# Recognizing an exposed strand on the MutS2 Smr domain

A β-strand at the surface of a protein poses a mixed chemical problem. Its backbone offers polar groups whose hydrogen bonds depend on distance and angle, while its side chains offer surfaces that must be matched in shape. On the Smr domain of endonuclease MutS2 from Lacticaseibacillus casei, one such strand carries two aromatic rings separated by a glycine, with basic residues on a neighboring helix. The binder considered here is a helical miniprotein of 81 residues.

Target sequence: LDLRGERYDQAMADLDQYIDAALLAGYPSVTIIHGLGTGAIRNGVTQYLKRNRQVKTYGFAPQNAGGSGATIVNFK

Starting binder sequence: SNNMREVLEFSMEEKKEVVRRVAADEGITLTEEQIQIGALMLDMAGADGEVKSAIAFLKQQAKNNPEYAPLIKAIIRRYAQ

This is the structural model for those sequences.
Amino acid sequence: LDLRGERYDQAMADLDQYIDAALLAGYPSVTIIHGLGTGAIRNGVTQYLKRNRQVKTYGFAPQNAGGSGATIVNFK
Amino acid sequence: SNNMREVLEFSMEEKKEVVRRVAADEGITLTEEQIQIGALMLDMAGADGEVKSAIAFLKQQAKNNPEYAPLIKAIIRRYAQ
């Protein structure tokens, strides 16, 4: 899911819809591209993931997959 | 001073201060964004509440993001001893 360039409110809504769809589809893992920018989208994404009970672990991607501009999410 | 368990329970502002202090002690220059990212790595590391899991997570983050490896290794040296 690529959230770069979105307004904050739209990015959080798209994130919530995407995570719900991924869980319904049974995906074990997803990647969220938020970019570096001002960090507003990044901080919103990391806060959402911290509060989501279906998330097992999350962390920044490898350098060749977006680095600190992307977060890999592993579900329970 | 504090150990790794205590640092992992710090607020985000306190985690940023840990990052700033370690960077200064190591001669590492960080932007405000890089300080925020380092603090987020600490916050992510504390997700399951176990210090050994947090250390393993931080080592993986250093591997994933080599520009942060000197900072992360210094944090582990200072607090996970």
């Amino acid at each position: 899911l690529d959230l770069r360039g979105e307004r904050y409110d739209q990015a959080m809504a798209d994130l919530d819809q995407y995570i719900d769809a991924a869980l319904l589809a049974g995906y074990p893992s997803v990647t969220i591209i938020h970019g570096l920018g001002t960090g507003a989208i990044r901080n919103g994404v990391t806060q959402y993931l911290k509060r989501n009970r279906q998330v097992k672990t999350y962390g920044f991607a490898p350098q060749n997959a977006g680095g600190s501009g992307a977060t890999i999410v592993n579900f329970k | 001073s504090n150990n790794m368990r205590e640092v992992l329970e710090f607020s985000m502002e306190e985690k940023k201060e840990v990052v700033r202090r370690v960077a200064a002690d190591e001669g590492i220059t960080l932007t405000e964004e890089q300080i925020q990212i380092g603090a987020l790595m600490l916050d992510m590391a504390g997700a399951d509440g176990e210090v050994k899991s947090a250390i393993a997570f931080l080592k993986q983050q250093a591997k994933n993001n080599p520009e942060y490896a000197p900072l992360i290794k210094a944090i582990i040296r200072r607090y996970a001893q």

Every structure and effect described here is computed by a predictive model rather than measured.

In the starting complex, the binder's third and fourth helices lie against the target's Tyr58, Gly59 and Phe60. Binder Glu33 and Asp43 form salt bridges with target Arg42 and Lys50, respectively, and the binder's stretch from Asn64 to Pro66 meets the target between Phe60 and Ser68. Each variant is built from the running best and compared with it. Mutations always refer to the binder.

## 1. Gln61→Leu

Gln61, in the binder's fourth helix, rests against target Phe60 and hydrogen bonds to its backbone. Engineered into the running best, the Gln61→Leu mutation is predicted to loosen binding greatly, and it is discarded. No reliable arrangement of the complex emerges. Leucine keeps similar bulk but has no side-chain donor or acceptor, so the missing hydrogen bond is a plausible cause.

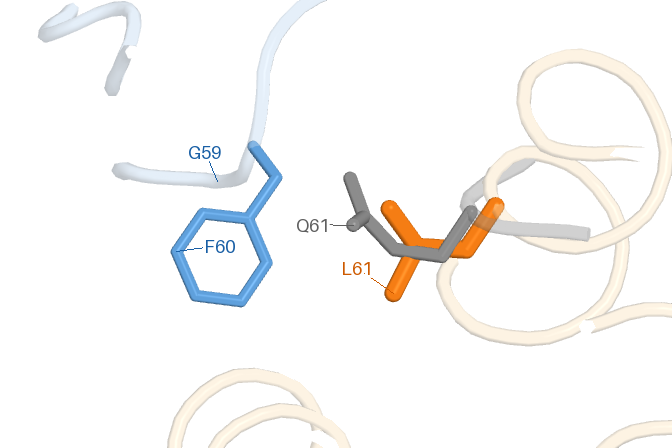
Gln61→Leu laid onto the earlier pose beside target Gly59 and Phe60, with the old side chain gray, the new one orange and target residues blue. Each close-up shows one of several predicted models, with close polar atoms joined by dashes; the text counts only contacts that most of the models share.

## 2. Phe57→Arg

Phe57, in the same helix, covers target Tyr58 and Gly59. Phe57→Arg likely disfavors complex formation, and the starting design stands. The arginine only grazes target Thr57, and binder Gln61 loses its backbone hydrogen bond. A long, flexible cation seems a poor substitute for a ring lying against the strand.

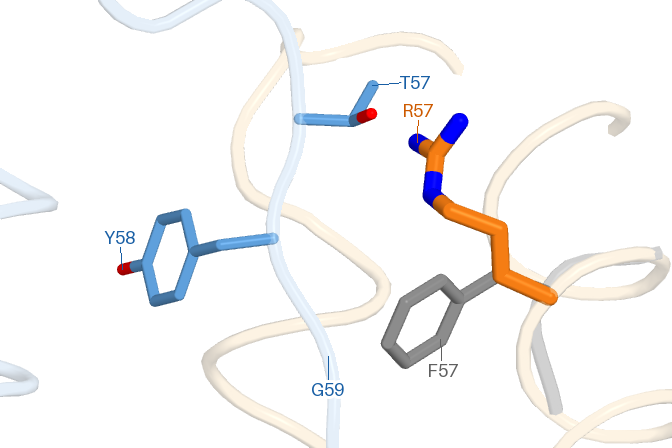
Phe57→Arg with target Thr57, Tyr58 and Gly59.

## 3. Leu40→Arg

Leu40, in the binder's third helix, touches target Arg42 and Phe60. After Leu40→Arg, the predicted affinity is much lower, and leucine stays. The model cannot place this binder with confidence. The mutation would bring a positive charge next to the target's Arg42, which makes repulsion a reasonable explanation.

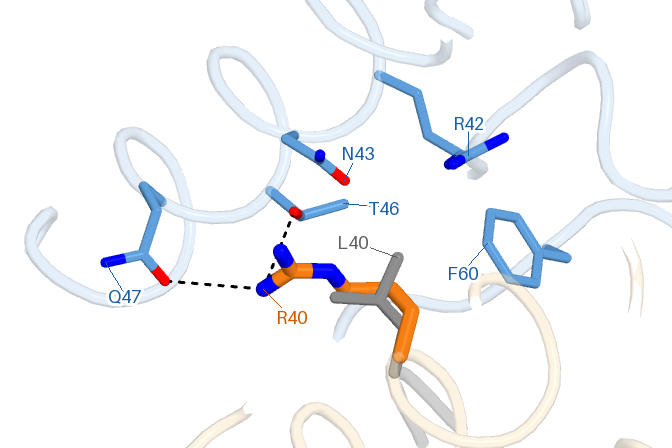
Leu40→Arg with target Arg42, Asn43, Thr46, Gln47 and Phe60.

## 4. Phe57→His

Here histidine replaces the phenyl ring that lies over target Tyr58 and Gly59. Introduced into the running best, Phe57→His tightens the modelled binding, and this variant becomes the new running best. His57 hydrogen bonds to the backbone of target Tyr58. Imidazole is flat and compact and carries polar nitrogens, so it can probably stay close to the strand, as arginine does not, while making a bond that phenylalanine cannot.

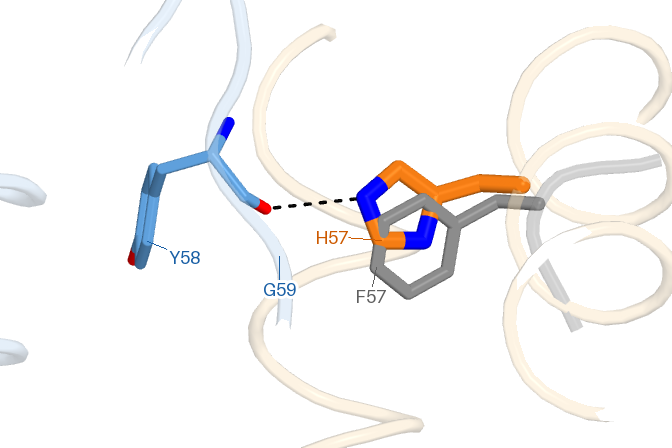
Phe57→His with target Tyr58 and Gly59.

## 5. Met44→Trp and Gln61→Met

Met44, in the third helix, touches target Thr46, Tyr58, Gly59 and Phe60. Gln61 contacts the last two and retains its backbone hydrogen bond. Together, Met44→Trp and Gln61→Met likely disfavor complex formation strongly, and neither is kept. The complex has no dependable predicted geometry. An indole may crowd the strand, and methionine cannot replace the amide's hydrogen bonding, but the two effects cannot be separated.

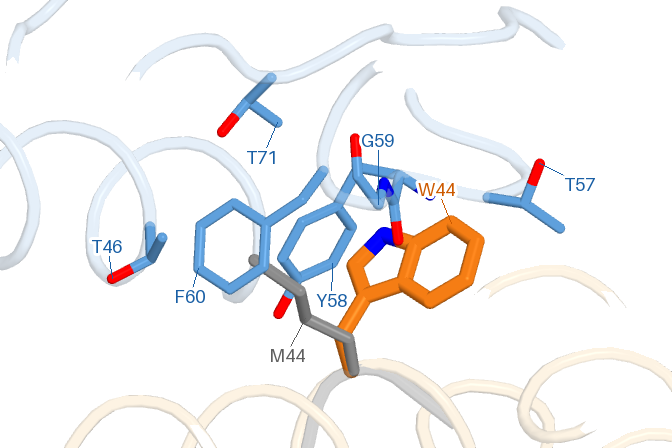
Met44→Trp laid onto the earlier pose, with target Thr46, Thr57 through Phe60, and Thr71.

## 6. Met41→Leu and Asp43→Glu

In the third helix, Met41 leans on target Phe60 and Asp43 pairs with target Lys50. After Met41→Leu and Asp43→Glu, the expected affinity is about the same, so the running best is unchanged. Leu41 still meets the ring, and Glu43 still forms the salt bridge. Both substitutions conserve chemical character, which apparently suffices here.

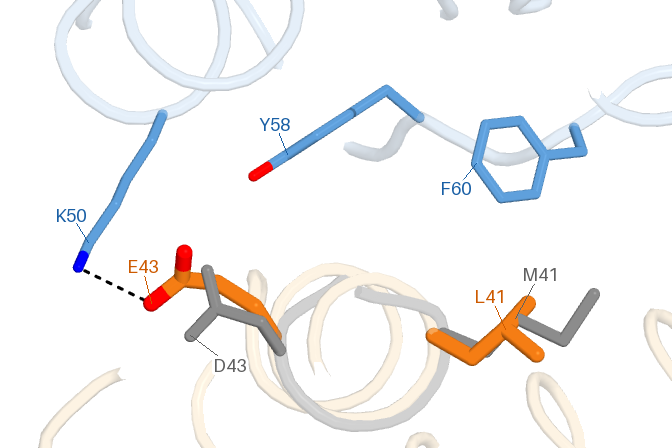
Met41→Leu and Asp43→Glu with target Lys50, Tyr58 and Phe60.

## 7. Ile37→Trp

Ile37, also in the third helix, sits against target Phe60 and Ser68. Built into the running best, Ile37→Trp is predicted to weaken binding severely, and isoleucine is retained. The partners no longer settle into a convincing complex. Tryptophan is hydrophobic too, but its rigid double ring is probably too large for this space.

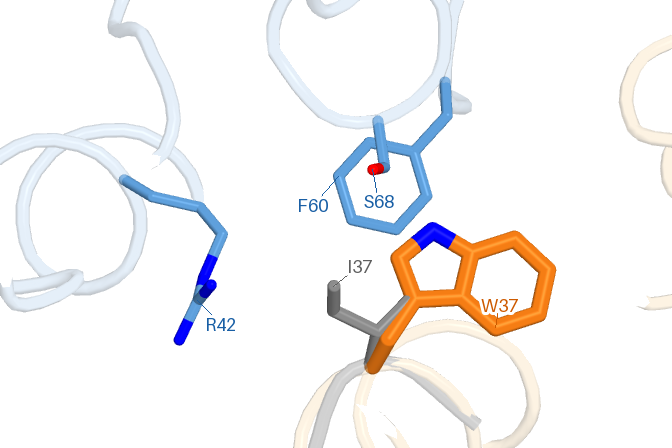
Ile37→Trp laid onto the earlier pose, with target Arg42, Phe60 and Ser68.

## 8. Met44→Val

Met44 spans the target's Thr46 and its strand from Tyr58 to Phe60. Met44→Val likely disfavors complex formation by a wide margin and is set aside. The binder adopts a different pose, in which Val44 touches target Tyr27. A short, β-branched side chain presumably cannot reach across the strand as methionine does, and the shift suggests that this contact helps fix the binder's position.

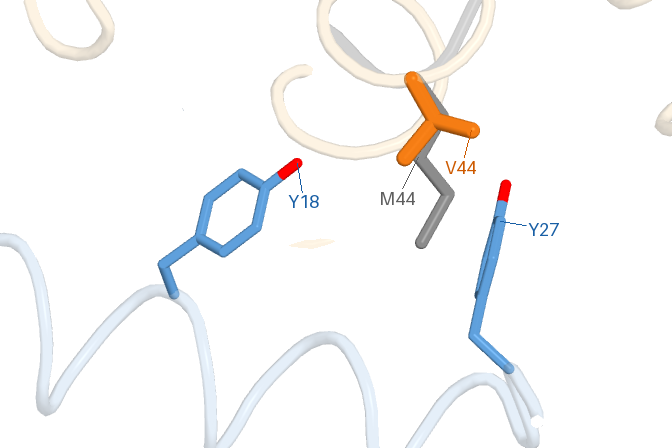
Met44→Val, with the old binder laid onto the new pose beside target Tyr18 and Tyr27.

## 9. Leu40→Glu and Asn65→Met

Leu40 contacts target Arg42 and Phe60. Asn65, in the loop after the binder's fourth helix, hydrogen bonds to the backbone of target Ala61 and Ser68. After Leu40→Glu and Asn65→Met, the predicted affinity is higher, and both mutations enter the running best.

Glu40 forms a salt bridge with Arg42 while still touching Phe60, and Met65 trades the hydrogen bonds for close contact with target Phe60, Gly67 and Ser68. Binder Ile37 gains contact with Arg42, whereas binder Pro66 leaves target Gln63. Charge pairing and added nonpolar contact could both contribute, and this variant cannot apportion the gain.

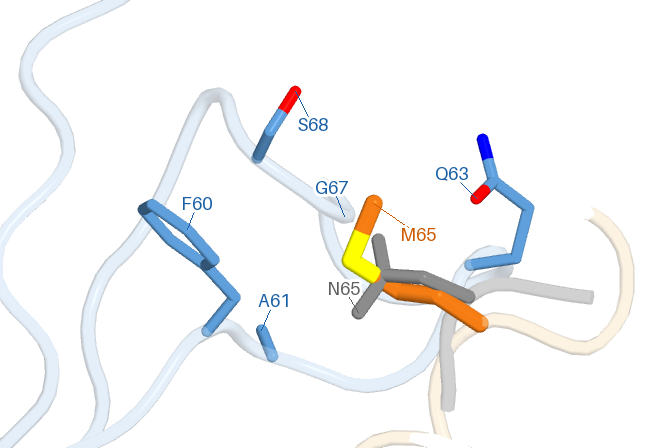
Asn65→Met with target Phe60, Ala61, Gln63, Gly67 and Ser68.

## 10. Met65→Glu

Met65 lies against target Phe60, Gly67 and Ser68. Placed in the running best, Met65→Glu loosens the computed binding, so methionine remains. Glu65 touches Gly67 and Ser68 and hydrogen bonds to the Ser68 backbone, and binder Pro66 returns to target Gln63. The contact with Phe60 is gone, however. The new bond apparently does not repay that loss and the cost of partly burying a carboxylate.

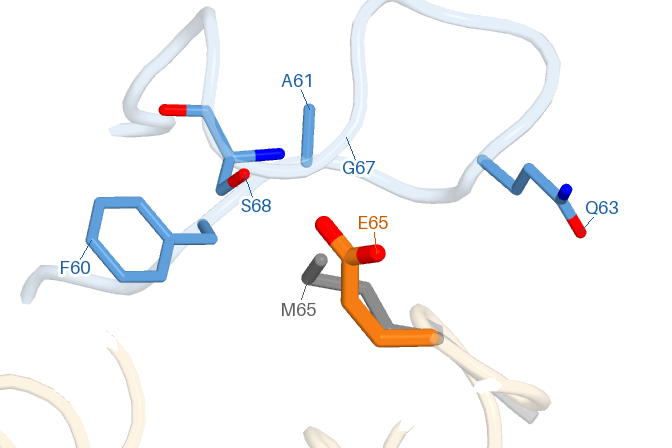
Met65→Glu with target Phe60, Ala61, Gln63, Gly67 and Ser68.

## 11. Ala47→His

Ala47, in the third helix, touches only target Tyr58. Ala47→His likely favors complex formation and is carried forward. His47 keeps that contact, reaches target Lys50 and hydrogen bonds to the backbone of target Val55. The ring appears to fill space that a methyl group leaves empty, while bringing a polar atom within reach of the backbone.

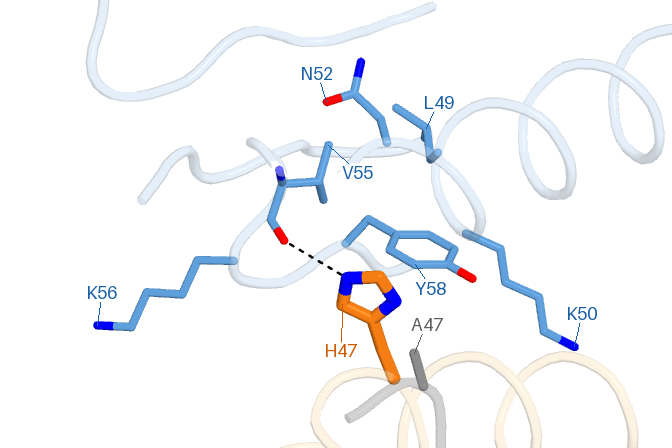
Ala47→His with target Leu49, Lys50, Asn52, Val55, Lys56 and Tyr58.

## 12. Met41→Ile and Gln61→Tyr

Both Met41 and Gln61 touch target Phe60, and Gln61 also contacts Gly59 and bonds to the Phe60 backbone. After Met41→Ile and Gln61→Tyr, the modelled affinity is far lower, and the pair is dropped. No trustworthy pose is found. Tyrosine may be too bulky to stand in for the amide, in keeping with the sensitivity of position 61 to leucine, although β-branching at position 41 could also contribute.

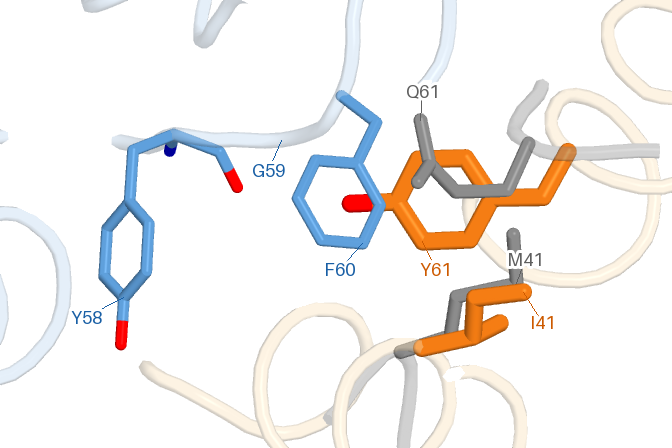
Met41→Ile and Gln61→Tyr with target Tyr58, Gly59 and Phe60.

## 13. Met65→Tyr

Tyrosine now replaces the flexible chain that meets target Phe60, Gly67 and Ser68. Engineered into the running best, Met65→Tyr is expected to loosen binding sharply, and it is not adopted. Tyr65 touches target Phe60, Ala61 and Gly67 and hydrogen bonds to the backbone of Ala61, Gly67 and Ser68. Meanwhile, binder Gln61 loses its close fit against target Gly59 and Phe60, and binder Ile37 parts from target Arg42. The ring seems to gain its local interactions by displacing the rest of the interface.

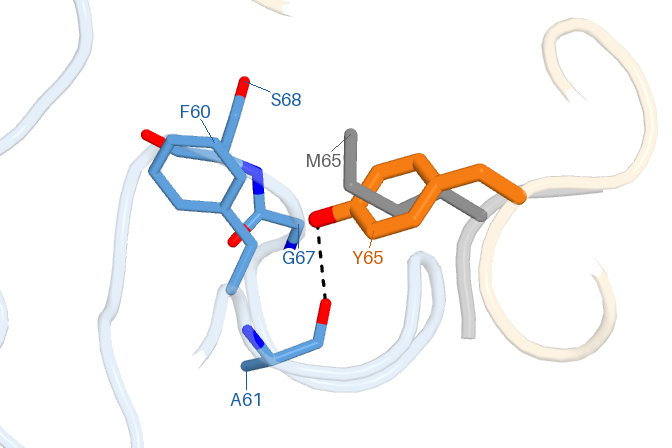
Met65→Tyr with target Phe60, Ala61, Gly67 and Ser68.

## 14. Met44→Thr and Met65→Asn

Met44 covers target Tyr58 through Phe60, and Met65 meets Phe60, Gly67 and Ser68. Met44→Thr with Met65→Asn likely disfavors complex formation heavily, and both methionines stay. Thr44 reaches only Tyr58, while Asn65 makes a hydrogen bond to the Ser68 backbone. Neither touches Phe60, and binder Glu40 loses that contact too. Uncovering the ring is the probable cause, though the share of each mutation is unknown.

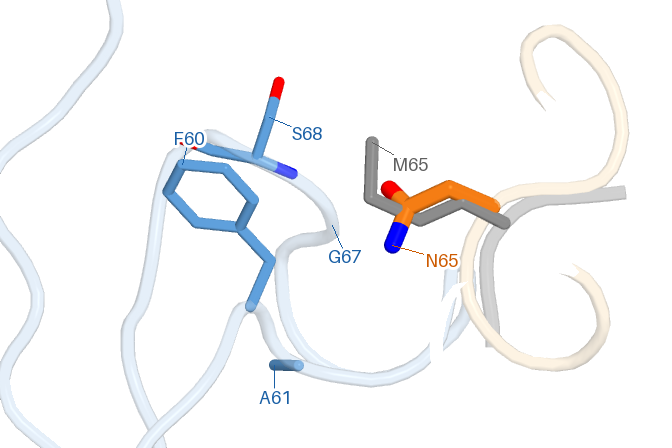
Met65→Asn with target Phe60, Ala61, Gly67 and Ser68.

## 15. Glu40→Trp

Glu40 pairs with target Arg42 and brushes target Phe60. After Glu40→Trp, the computed affinity is much lower, and the running best stands. Trp40 lies against target Arg42, Asn43 and Phe60, but the salt bridge is lost, as is binder Ile37's contact with Arg42. Since the uncharged leucine supports a complex at this position, the indole's bulk probably adds to the cost of removing the charge.

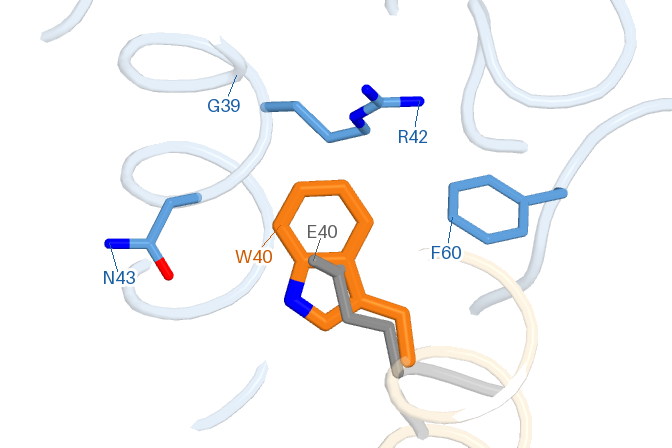
Glu40→Trp with target Gly39, Arg42, Asn43 and Phe60.

## 16. Asn64→Met

Asn64, at the end of the fourth helix, hydrogen bonds to the backbone of target Phe60, touches target Ala61 and Pro62, and shares a main-chain hydrogen bond with target Gln63. In the running best, Asn64→Met weakens the predicted binding and is left out. Met64 preserves all of these interactions except the bond to Phe60, and binder Glu40 fits more closely against target Arg42. The penalty therefore seems to come from losing the side-chain amide.

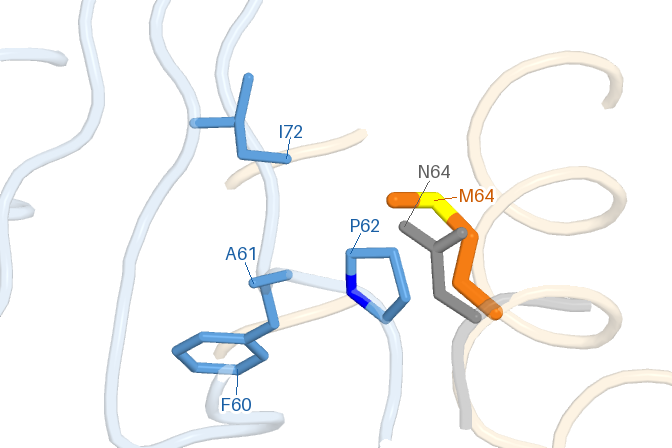
Asn64→Met with target Phe60, Ala61, Pro62 and Ile72.

## 17. Glu40→Ala

Alanine truncates the side chain that bridges to target Arg42 and touches target Phe60. Glu40→Ala likely disfavors complex formation, so glutamate is kept. Ala40 still contacts Phe60, but Arg42 loses its salt bridges to both position 40 and binder Glu33, gaining a hydrogen bond from binder Gln36 instead. This suggests that the carboxylate contributes in its own right and may help hold the arginine where Glu33 can reach it.

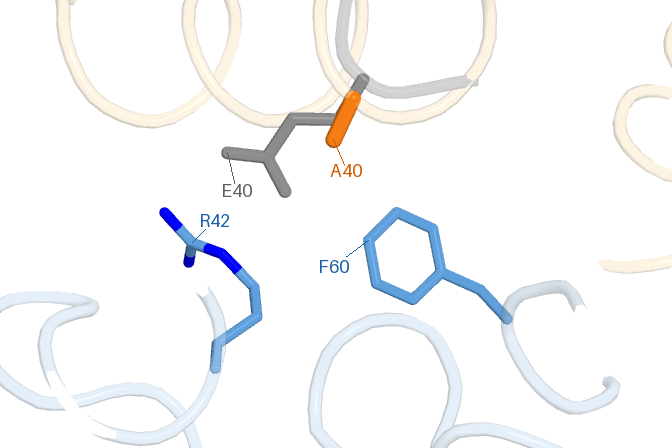
Glu40→Ala with target Arg42 and Phe60.

## 18. His47→Ile

His47 rests against target Lys50 and Tyr58 and bonds to the backbone of target Val55. After His47→Ile, the expected affinity is lower, and histidine is retained. Like the original alanine, Ile47 touches only Tyr58, so nonpolar bulk evidently does not replace the ring's reach and hydrogen bond. The salt bridge between binder Glu33 and target Arg42 also disappears, a distant change that the local contacts do not explain.

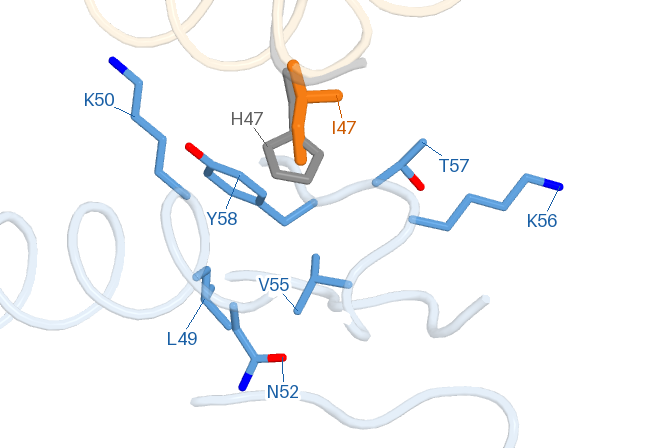
His47→Ile with target Leu49, Lys50, Asn52 and Val55 through Tyr58.

## 19. Glu33→Asp and Gln61→Tyr

Glu33, in the third helix, forms a salt bridge with target Arg42, while Gln61 lies on target Gly59 and Phe60 and bonds to the latter's backbone. Engineered into the running best, Glu33→Asp and Gln61→Tyr are predicted to loosen binding greatly, and neither is kept. The binder's placement becomes uncertain. Aspartate may fall short of the arginine, but suspicion rests more on position 61, since every variant that alters it lacks a well-defined complex.

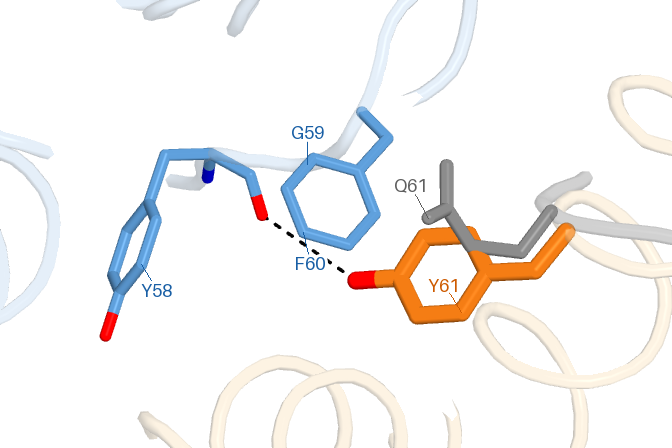
Gln61→Tyr with target Tyr58, Gly59 and Phe60.

## The resulting complex

The best design overall is variant 11, which carries Leu40→Glu, Ala47→His, Phe57→His and Asn65→Met. It is predicted to bind far better than the starting design, and its interface is modelled with confidence.

Final binder sequence: SNNMREVLEFSMEEKKEVVRRVAADEGITLTEEQIQIGAEMLDMAGHDGEVKSAIAHLKQQAKNMPEYAPLIKAIIRRYAQ

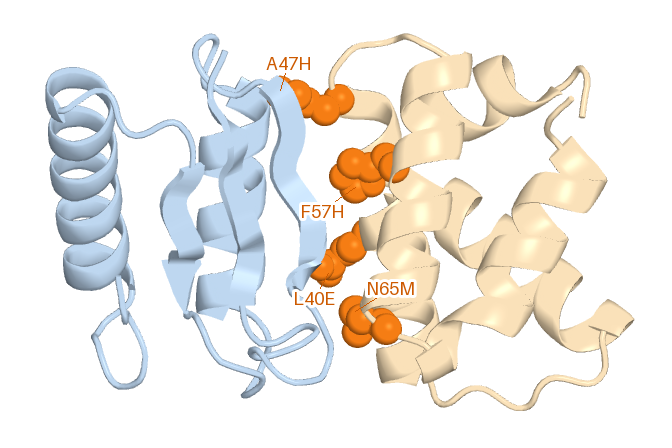
The whole final complex, with the target pale blue, the binder pale orange and the side chains that differ from the start as orange spheres.

## What this target asks of a binder

The predictions favor a close, mostly aliphatic covering for the target's Phe60, supplied by binder Ile37, Met41, Met44 and Met65. Position 44 appears to need a long, flexible side chain that spans the strand, and methionine also suits position 65 better than glutamate or tyrosine. Position 41 accepts leucine, at least alongside glutamate at position 43.

Around this center, the predictions favor polar side chains that reach the target's backbone: binder Gln61 and Asn64 for target Phe60, His57 for target Tyr58, and His47 for target Val55. The target's basic residues are best met by acids, with binder Glu33 and Glu40 facing Arg42, and aspartate or glutamate at position 43 facing Lys50.

They disfavor arginine at binder positions 40 and 57, short branched residues at 44, nonpolar replacements at 47, 61 and 64, and large aromatic rings at 37, 40 and 65. On this surface, an added contact seems to help only when the side chain making it fits without disturbing its neighbors.